Substitutions in an antibody Fv directed at a WG repeat-containing protein from Cohnella

A single lysine stands out in the binding site studied here, a positive charge on a surface otherwise rich in aspartate and glutamate. The surface belongs to a WG repeat-containing protein from Cohnella, of which the sequence used may be one domain. Nothing was tested at the bench: the structures and the effects on binding were all computed by models. The binder was an antibody Fv, a heavy and a light variable domain, with each chain numbered sequentially from its first residue.

Target sequence: MEQSTGVFGFLNAKGEWAIPALYEEGYAFSDGLAAVVKDGAVQFIDKTGKPVLETDYDDVGDFSEGLAAFEQDGKYGYINKKGAVVIEPTFDQADAFKNGLAHAIKGGWEGLINAKGAFVVKKAYVSPASSE

Starting Fv sequence: VH: QVQLVESGGGVVQPGRSLRLSCAASGFTFEDYDMHWVRQAPGKGLEWVAVIKYDGGTKSYIESVKGRFTISRDNSKNTLYLQMNSLRVEDTAVYYCALAEGFIFPTISNWGQGTLVTVSS VL: DVVMTQSPLSLAVTLGQPASISCRSTQSLVYKKDKTFLNWFQQRPGQSPRRLIYKGSKRSSGVPDRFSGSESGTDFTLKISRVEAEDVGLYYCMQNYQYPYTFGQGTKVEIK

In the starting model, the target's Lys98 lay between heavy Glu30 and Asp31 of CDR-H1, which both formed salt bridges with it. Heavy Phe102 of CDR-H3 was packed among target residues Asp59, Val60, Gly61, Ala69, Phe70 and Tyr76, while light-chain lysines paired with target acids. Each design below altered the parent sequence, meaning the best sequence so far, and replaced it only if predicted to be better.

The first design carried heavy Tyr32→Pro in CDR-H1, and it underperformed the parent sequence in silico, so Tyr32 was kept. The tyrosine had hydrogen-bonded to and packed against the target's Asp95; proline made no lasting contact. The likely reason is that proline's side chain has no polar group to offer an aspartate.

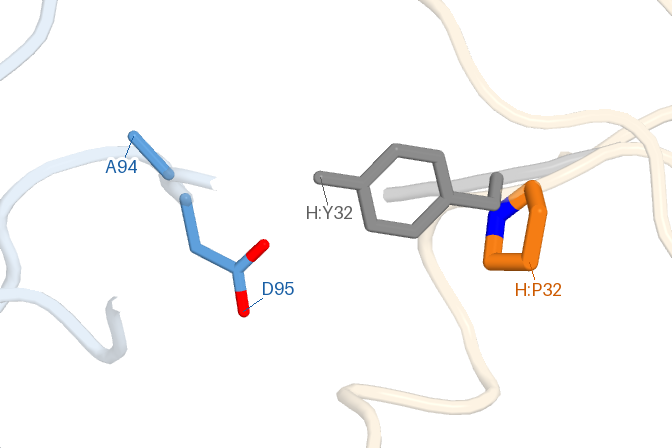
Heavy Tyr32→Pro, with the old side chain in gray, the new one in orange and target residues Ala94 and Asp95 in blue. Here and below, any dashes link polar atoms that lie close in one sampled model; some don't hold up in repeat predictions, and the text doesn't count them.

Light Ser61→Asn, in CDR-L2, came next and left predicted affinity about the same; the parent sequence stood. Both side chains packed on the target's Asp92, but the serine's backbone hydrogen bond to Ser127 was absent with asparagine. That loss apparently mattered little, perhaps because one small polar residue had replaced another.

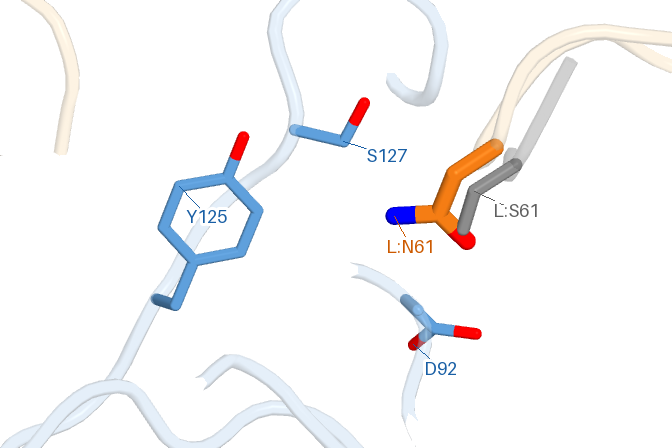
Light Ser61→Asn, with target residues Asp92, Tyr125 and Ser127.

Two substitutions were then made together, heavy Lys52→Arg in CDR-H2 and light Tyr31→Arg in CDR-L1. Predicted affinity increased, and the pair became the new parent sequence. Heavy Lys52 had only grazed the target's Glu2, whereas Arg52 hydrogen-bonded to the backbone of Gly26 and packed on Tyr27. Light Tyr31 had hydrogen-bonded to Glu24 and packed on Val37 and Gly40; Arg31 formed a salt bridge with Glu24 instead. The gain cannot be divided between the two from this design alone.

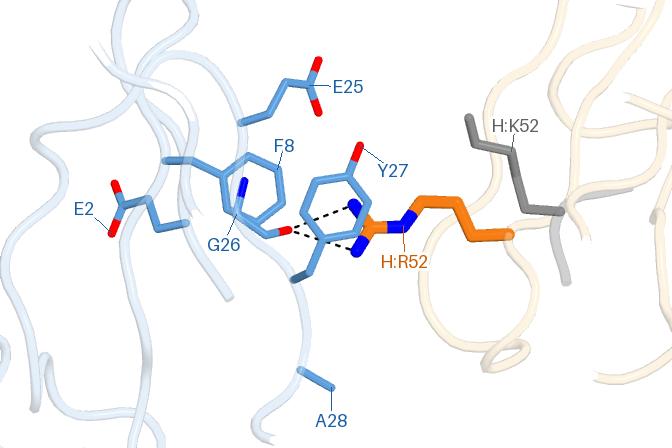
Heavy Lys52→Arg, with target residues Glu2, Phe8, Glu25, Gly26, Tyr27 and Ala28.

With light Lys32→Gly, also in CDR-L1, computed binding went up again, and glycine was carried forward. The contacts do not explain this readily. Lys32 had made a salt bridge with the target's Asp39, which glycine gave up, keeping only slight contact with Asp39 and Gly40. Nearby, light Lys35 gained a hydrogen bond to the backbone of Gly40, while light Lys33 lost its salt bridge with Asp56.

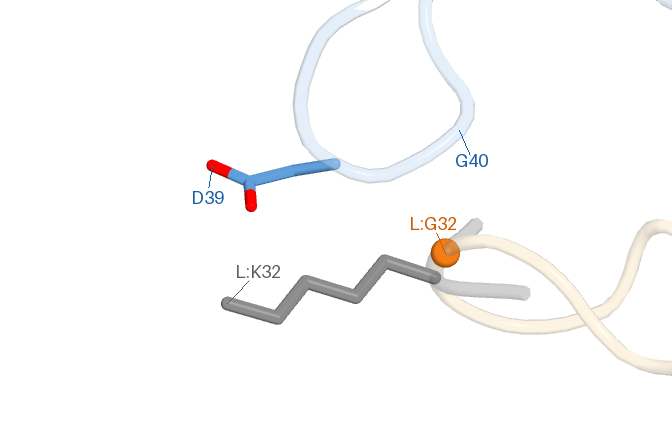
Light Lys32→Gly, with target residues Asp39 and Gly40.

The same position was changed again as light Gly32→Asn, which is expected to hurt binding; glycine was retained. Asparagine packed on the target's Gly40 and hydrogen-bonded to Asp56, yet light Lys35 lost its bond to the backbone of Gly40. Light Asp34 also came close to Asp56, and the proximity of two negative charges may have offset the new contacts.

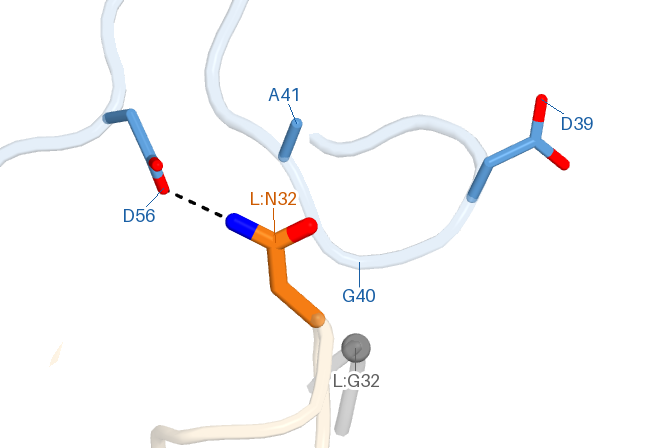
Light Gly32→Asn, with target residues Asp39, Gly40, Ala41 and Asp56.

Light Gly32→Arg also lowered predicted affinity, and the parent sequence was unchanged. The arginine packed on the target's Ala41 but formed no salt bridge with the neighboring acids. Its size may have been a poor fit here, although the contacts show no clear clash.

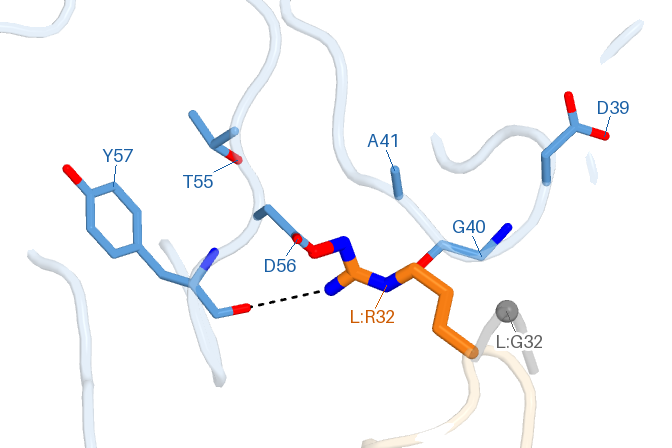
Light Gly32→Arg, with target residues Asp39, Gly40, Ala41, Thr55, Asp56 and Tyr57.

Attention returned to CDR-H2 with heavy Arg52→Ile, a substitution that decreased predicted affinity and was not kept. Arg52 had hydrogen-bonded to the backbone of the target's Gly26 and packed on Tyr27; isoleucine held neither contact. Being shorter and nonpolar, it could not replace the hydrogen bond, which probably accounts for the drop.

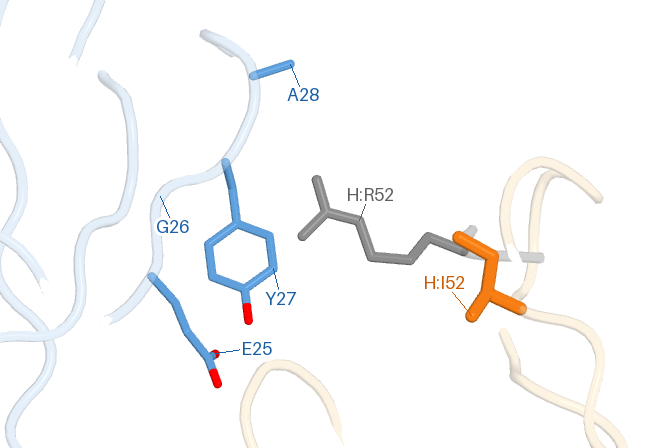
Heavy Arg52→Ile, with target residues Glu25, Gly26, Tyr27 and Ala28.

Heavy Phe102→Tyr, in CDR-H3, performed about as well in silico as the parent sequence, which therefore remained. Tyrosine kept all the packing of phenylalanine, from the target's Asp59 through Tyr76, and its side chain added a hydrogen bond to the backbone of Ala94. The preserved aromatic ring probably explains the similar result, though the extra bond brought no predicted benefit.

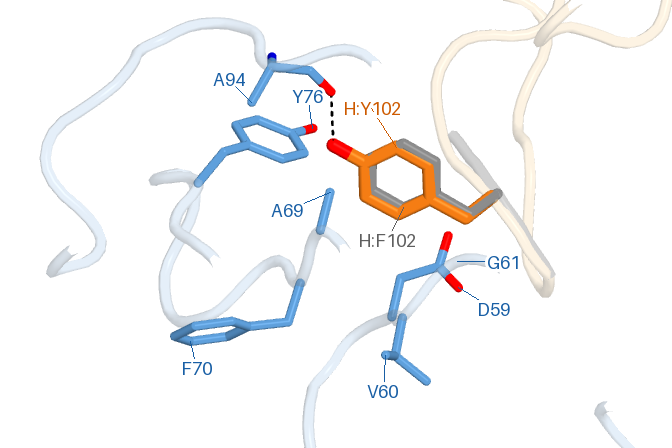
Heavy Phe102→Tyr, with target residues Asp59, Val60, Gly61, Ala69, Phe70, Tyr76 and Ala94.

Heavy Arg52→Gln and heavy Phe102→Arg were combined in the next design, and computed binding went down sharply; neither was kept. Gln52 lost the contacts with the target's Gly26 and Tyr27. Arg102 retained the backbone hydrogen bond to Asp59 but packed only on Gly61, leaving Val60, Ala69, Phe70 and Tyr76. A charged side chain is a poor substitute for an aromatic ring in such a pocket, but the two effects were not separated.

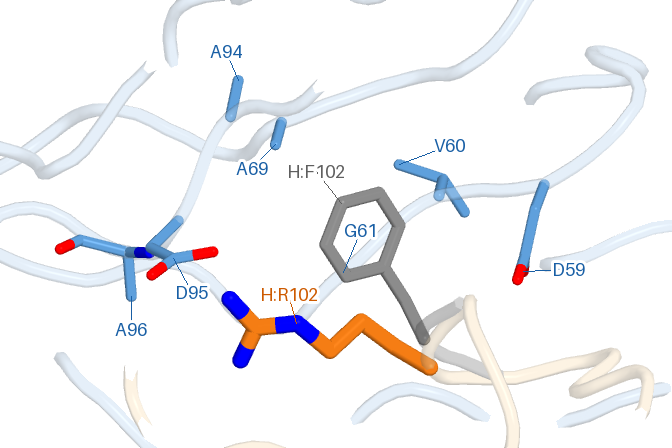
Heavy Phe102→Arg, with target residues Asp59, Val60, Gly61, Ala69, Ala94, Asp95 and Ala96.

Heavy Ile103→Lys, one position further along CDR-H3, outperformed the parent sequence in silico and replaced it. Lysine still packed on the target's Tyr27, Ala35 and Val42 and kept the backbone hydrogen bond to Asp59, while backbone bonds to Tyr27 and Val60 were lost. It also formed a salt bridge with Asp62. This opposite-charge pairing, added to packing that survived, is the probable source of the gain.

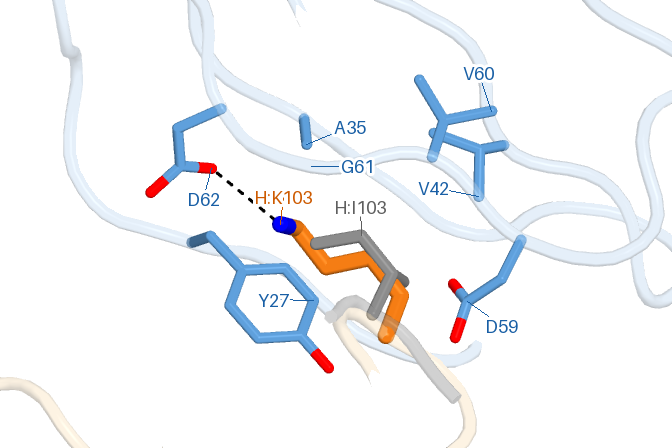
Heavy Ile103→Lys, with target residues Tyr27, Ala35, Val42, Asp59, Val60, Gly61 and Asp62.

Heavy Arg52→Lys was then paired with light Ser61→Ile, and the design is expected to bind less well than the parent sequence, which was retained. Arg52 had by now added a salt bridge with the target's Glu25 to its contacts with Gly26 and Tyr27; Lys52 held none of them, despite its like charge. Ile61 gave up the serine's hydrogen bond to Ser127. Either loss could have contributed.

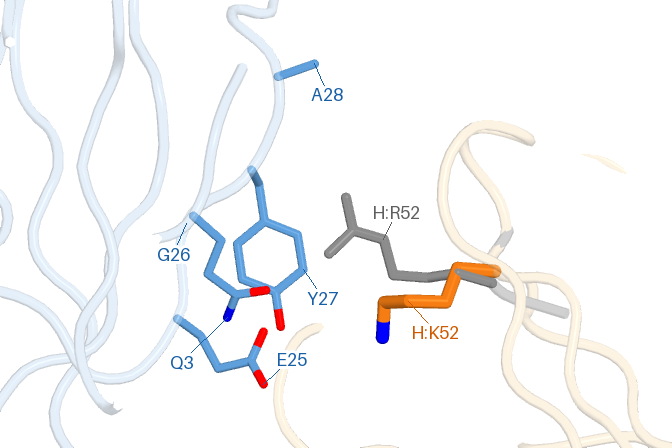
Heavy Arg52→Lys, with target residues Gln3, Glu25, Gly26, Tyr27 and Ala28.

Heavy Lys58→Trp, in CDR-H2, accompanied a second test of heavy Phe102→Tyr. Predicted affinity was about level with the parent sequence, and neither substitution was adopted. Trp58 made only slight contact with the target's Gln3, where Lys58 had made none that lasted. Tyr102 again kept the aromatic packing and bonded to the backbone of Ala94, in keeping with its earlier neutral result.

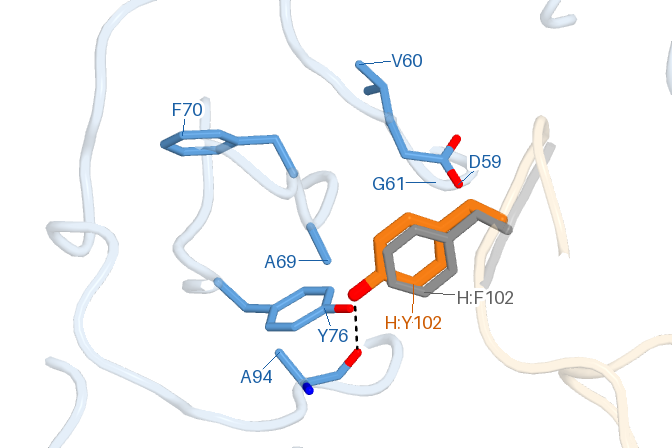
Heavy Phe102→Tyr, with target residues Asp59, Val60, Gly61, Ala69, Phe70, Tyr76 and Ala94.

Light Lys58→Glu, in CDR-L2, reversed a charge, yet computed binding hardly moved and lysine stayed. In the parent model Lys58 had only slight contact with the target's Asp58, and Glu58 had no lasting contact. With so little interaction to lose, a small effect is plausible.

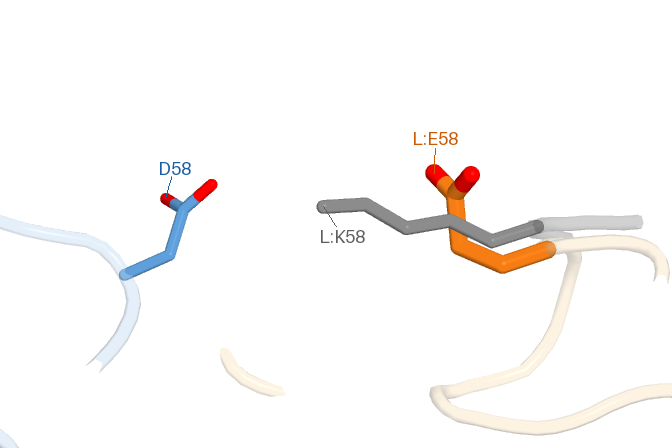
Light Lys58→Glu, with target residue Asp58.

Heavy Tyr32→His and light Arg31→Tyr were introduced together, with no clear change in predicted affinity; the parent sequence was kept. His32 preserved the hydrogen bond to the target's Asp95 but not the one to Gln93. Light Tyr31 regained a hydrogen bond to Glu24 and packing on Val37 and Gly40, where Arg31 had made only slight contact. Gains and losses may have balanced, but the pair hides their separate effects.

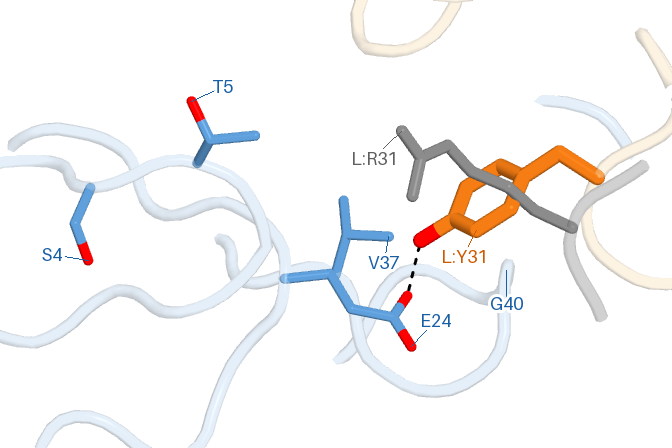
Light Arg31→Tyr, with target residues Ser4, Thr5, Glu24, Val37 and Gly40.

Heavy Asp31→Gln, in CDR-H1, performed on a par with the parent sequence in silico and was not carried forward. Asp31 had formed a salt bridge with the target's Lys98 while lying close to the like-charged Asp95. Glutamine lost the first and relieved the second, and its side chain hydrogen-bonded to the backbone of Ala96. These changes plausibly cancelled out.

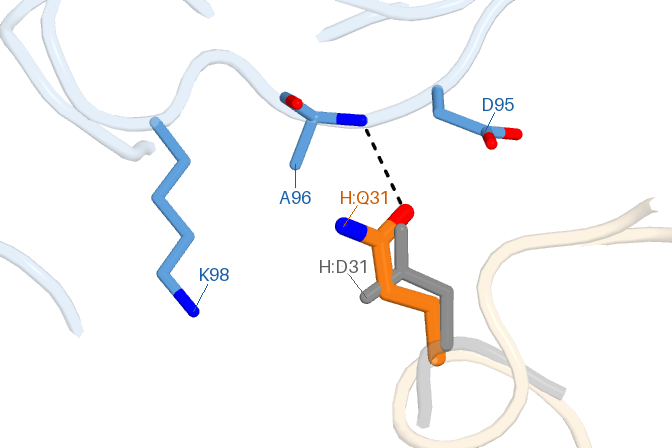
Heavy Asp31→Gln, with target residues Asp95, Ala96 and Lys98.

Light Ser61→Phe brought no meaningful shift in predicted affinity, and serine remained. Phenylalanine packed on the target's Ser127, whereas serine had hydrogen-bonded to it. One modest contact seems to have been exchanged for another.

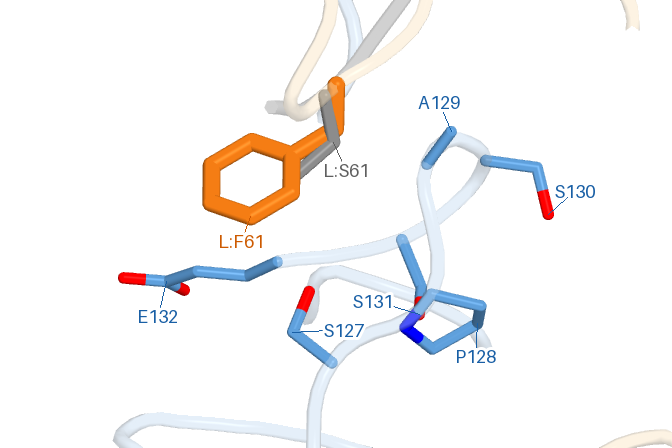
Light Ser61→Phe, with target residues Ser127, Pro128, Ala129, Ser130, Ser131 and Glu132.

The overall best was thus the parent sequence established by heavy Ile103→Lys. It combined that substitution with heavy Lys52→Arg, light Tyr31→Arg and light Lys32→Gly, and its predicted affinity was far above that of the starting Fv.

Final Fv sequence: VH: QVQLVESGGGVVQPGRSLRLSCAASGFTFEDYDMHWVRQAPGKGLEWVAVIRYDGGTKSYIESVKGRFTISRDNSKNTLYLQMNSLRVEDTAVYYCALAEGFKFPTISNWGQGTLVTVSS VL: DVVMTQSPLSLAVTLGQPASISCRSTQSLVRGKDKTFLNWFQQRPGQSPRRLIYKGSKRSSGVPDRFSGSESGTDFTLKISRVEAEDVGLYYCMQNYQYPYTFGQGTKVEIK

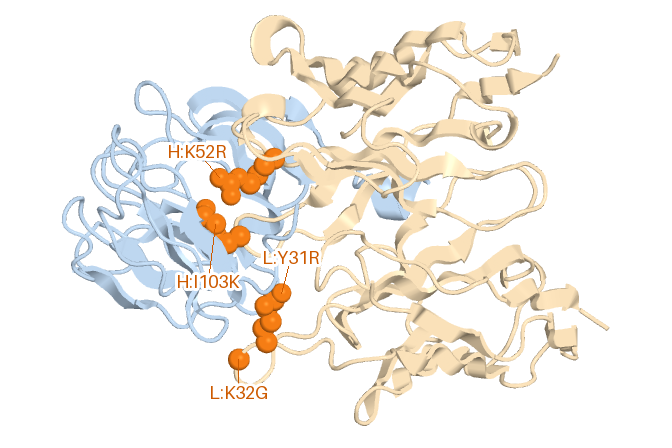
The whole final complex, with the target in pale blue, the binder in pale orange and the side chains that differ from the start as orange spheres.

Taken together, the predictions favored a binder that set positive charge against this acidic surface at particular points. At heavy position 52 they favored arginine, which reached the target's Glu25, Gly26 and Tyr27; isoleucine alone was worse, as were glutamine and lysine in paired designs. Heavy position 102 called for an aromatic ring, phenylalanine or tyrosine, and arginine there is best avoided, although it was tested only alongside another change. Heavy position 103 suited a lysine that could pack on Tyr27 and also reach Asp62. Heavy position 32 needed a side chain able to hydrogen-bond to Asp95: proline was unfavorable, while histidine was tolerated in a pair. Positive charge was not welcome everywhere, since at light position 32 glycine was preferred to lysine, arginine and asparagine, for reasons the contacts leave open. Light positions 58 and 61 and heavy position 31 appeared tolerant of the single changes tried, and the value of arginine at light position 31 remained unresolved. Heavy Phe104, which packed on Val37, Gly40, Val42 and Asp59, was never varied, so its importance can only be supposed.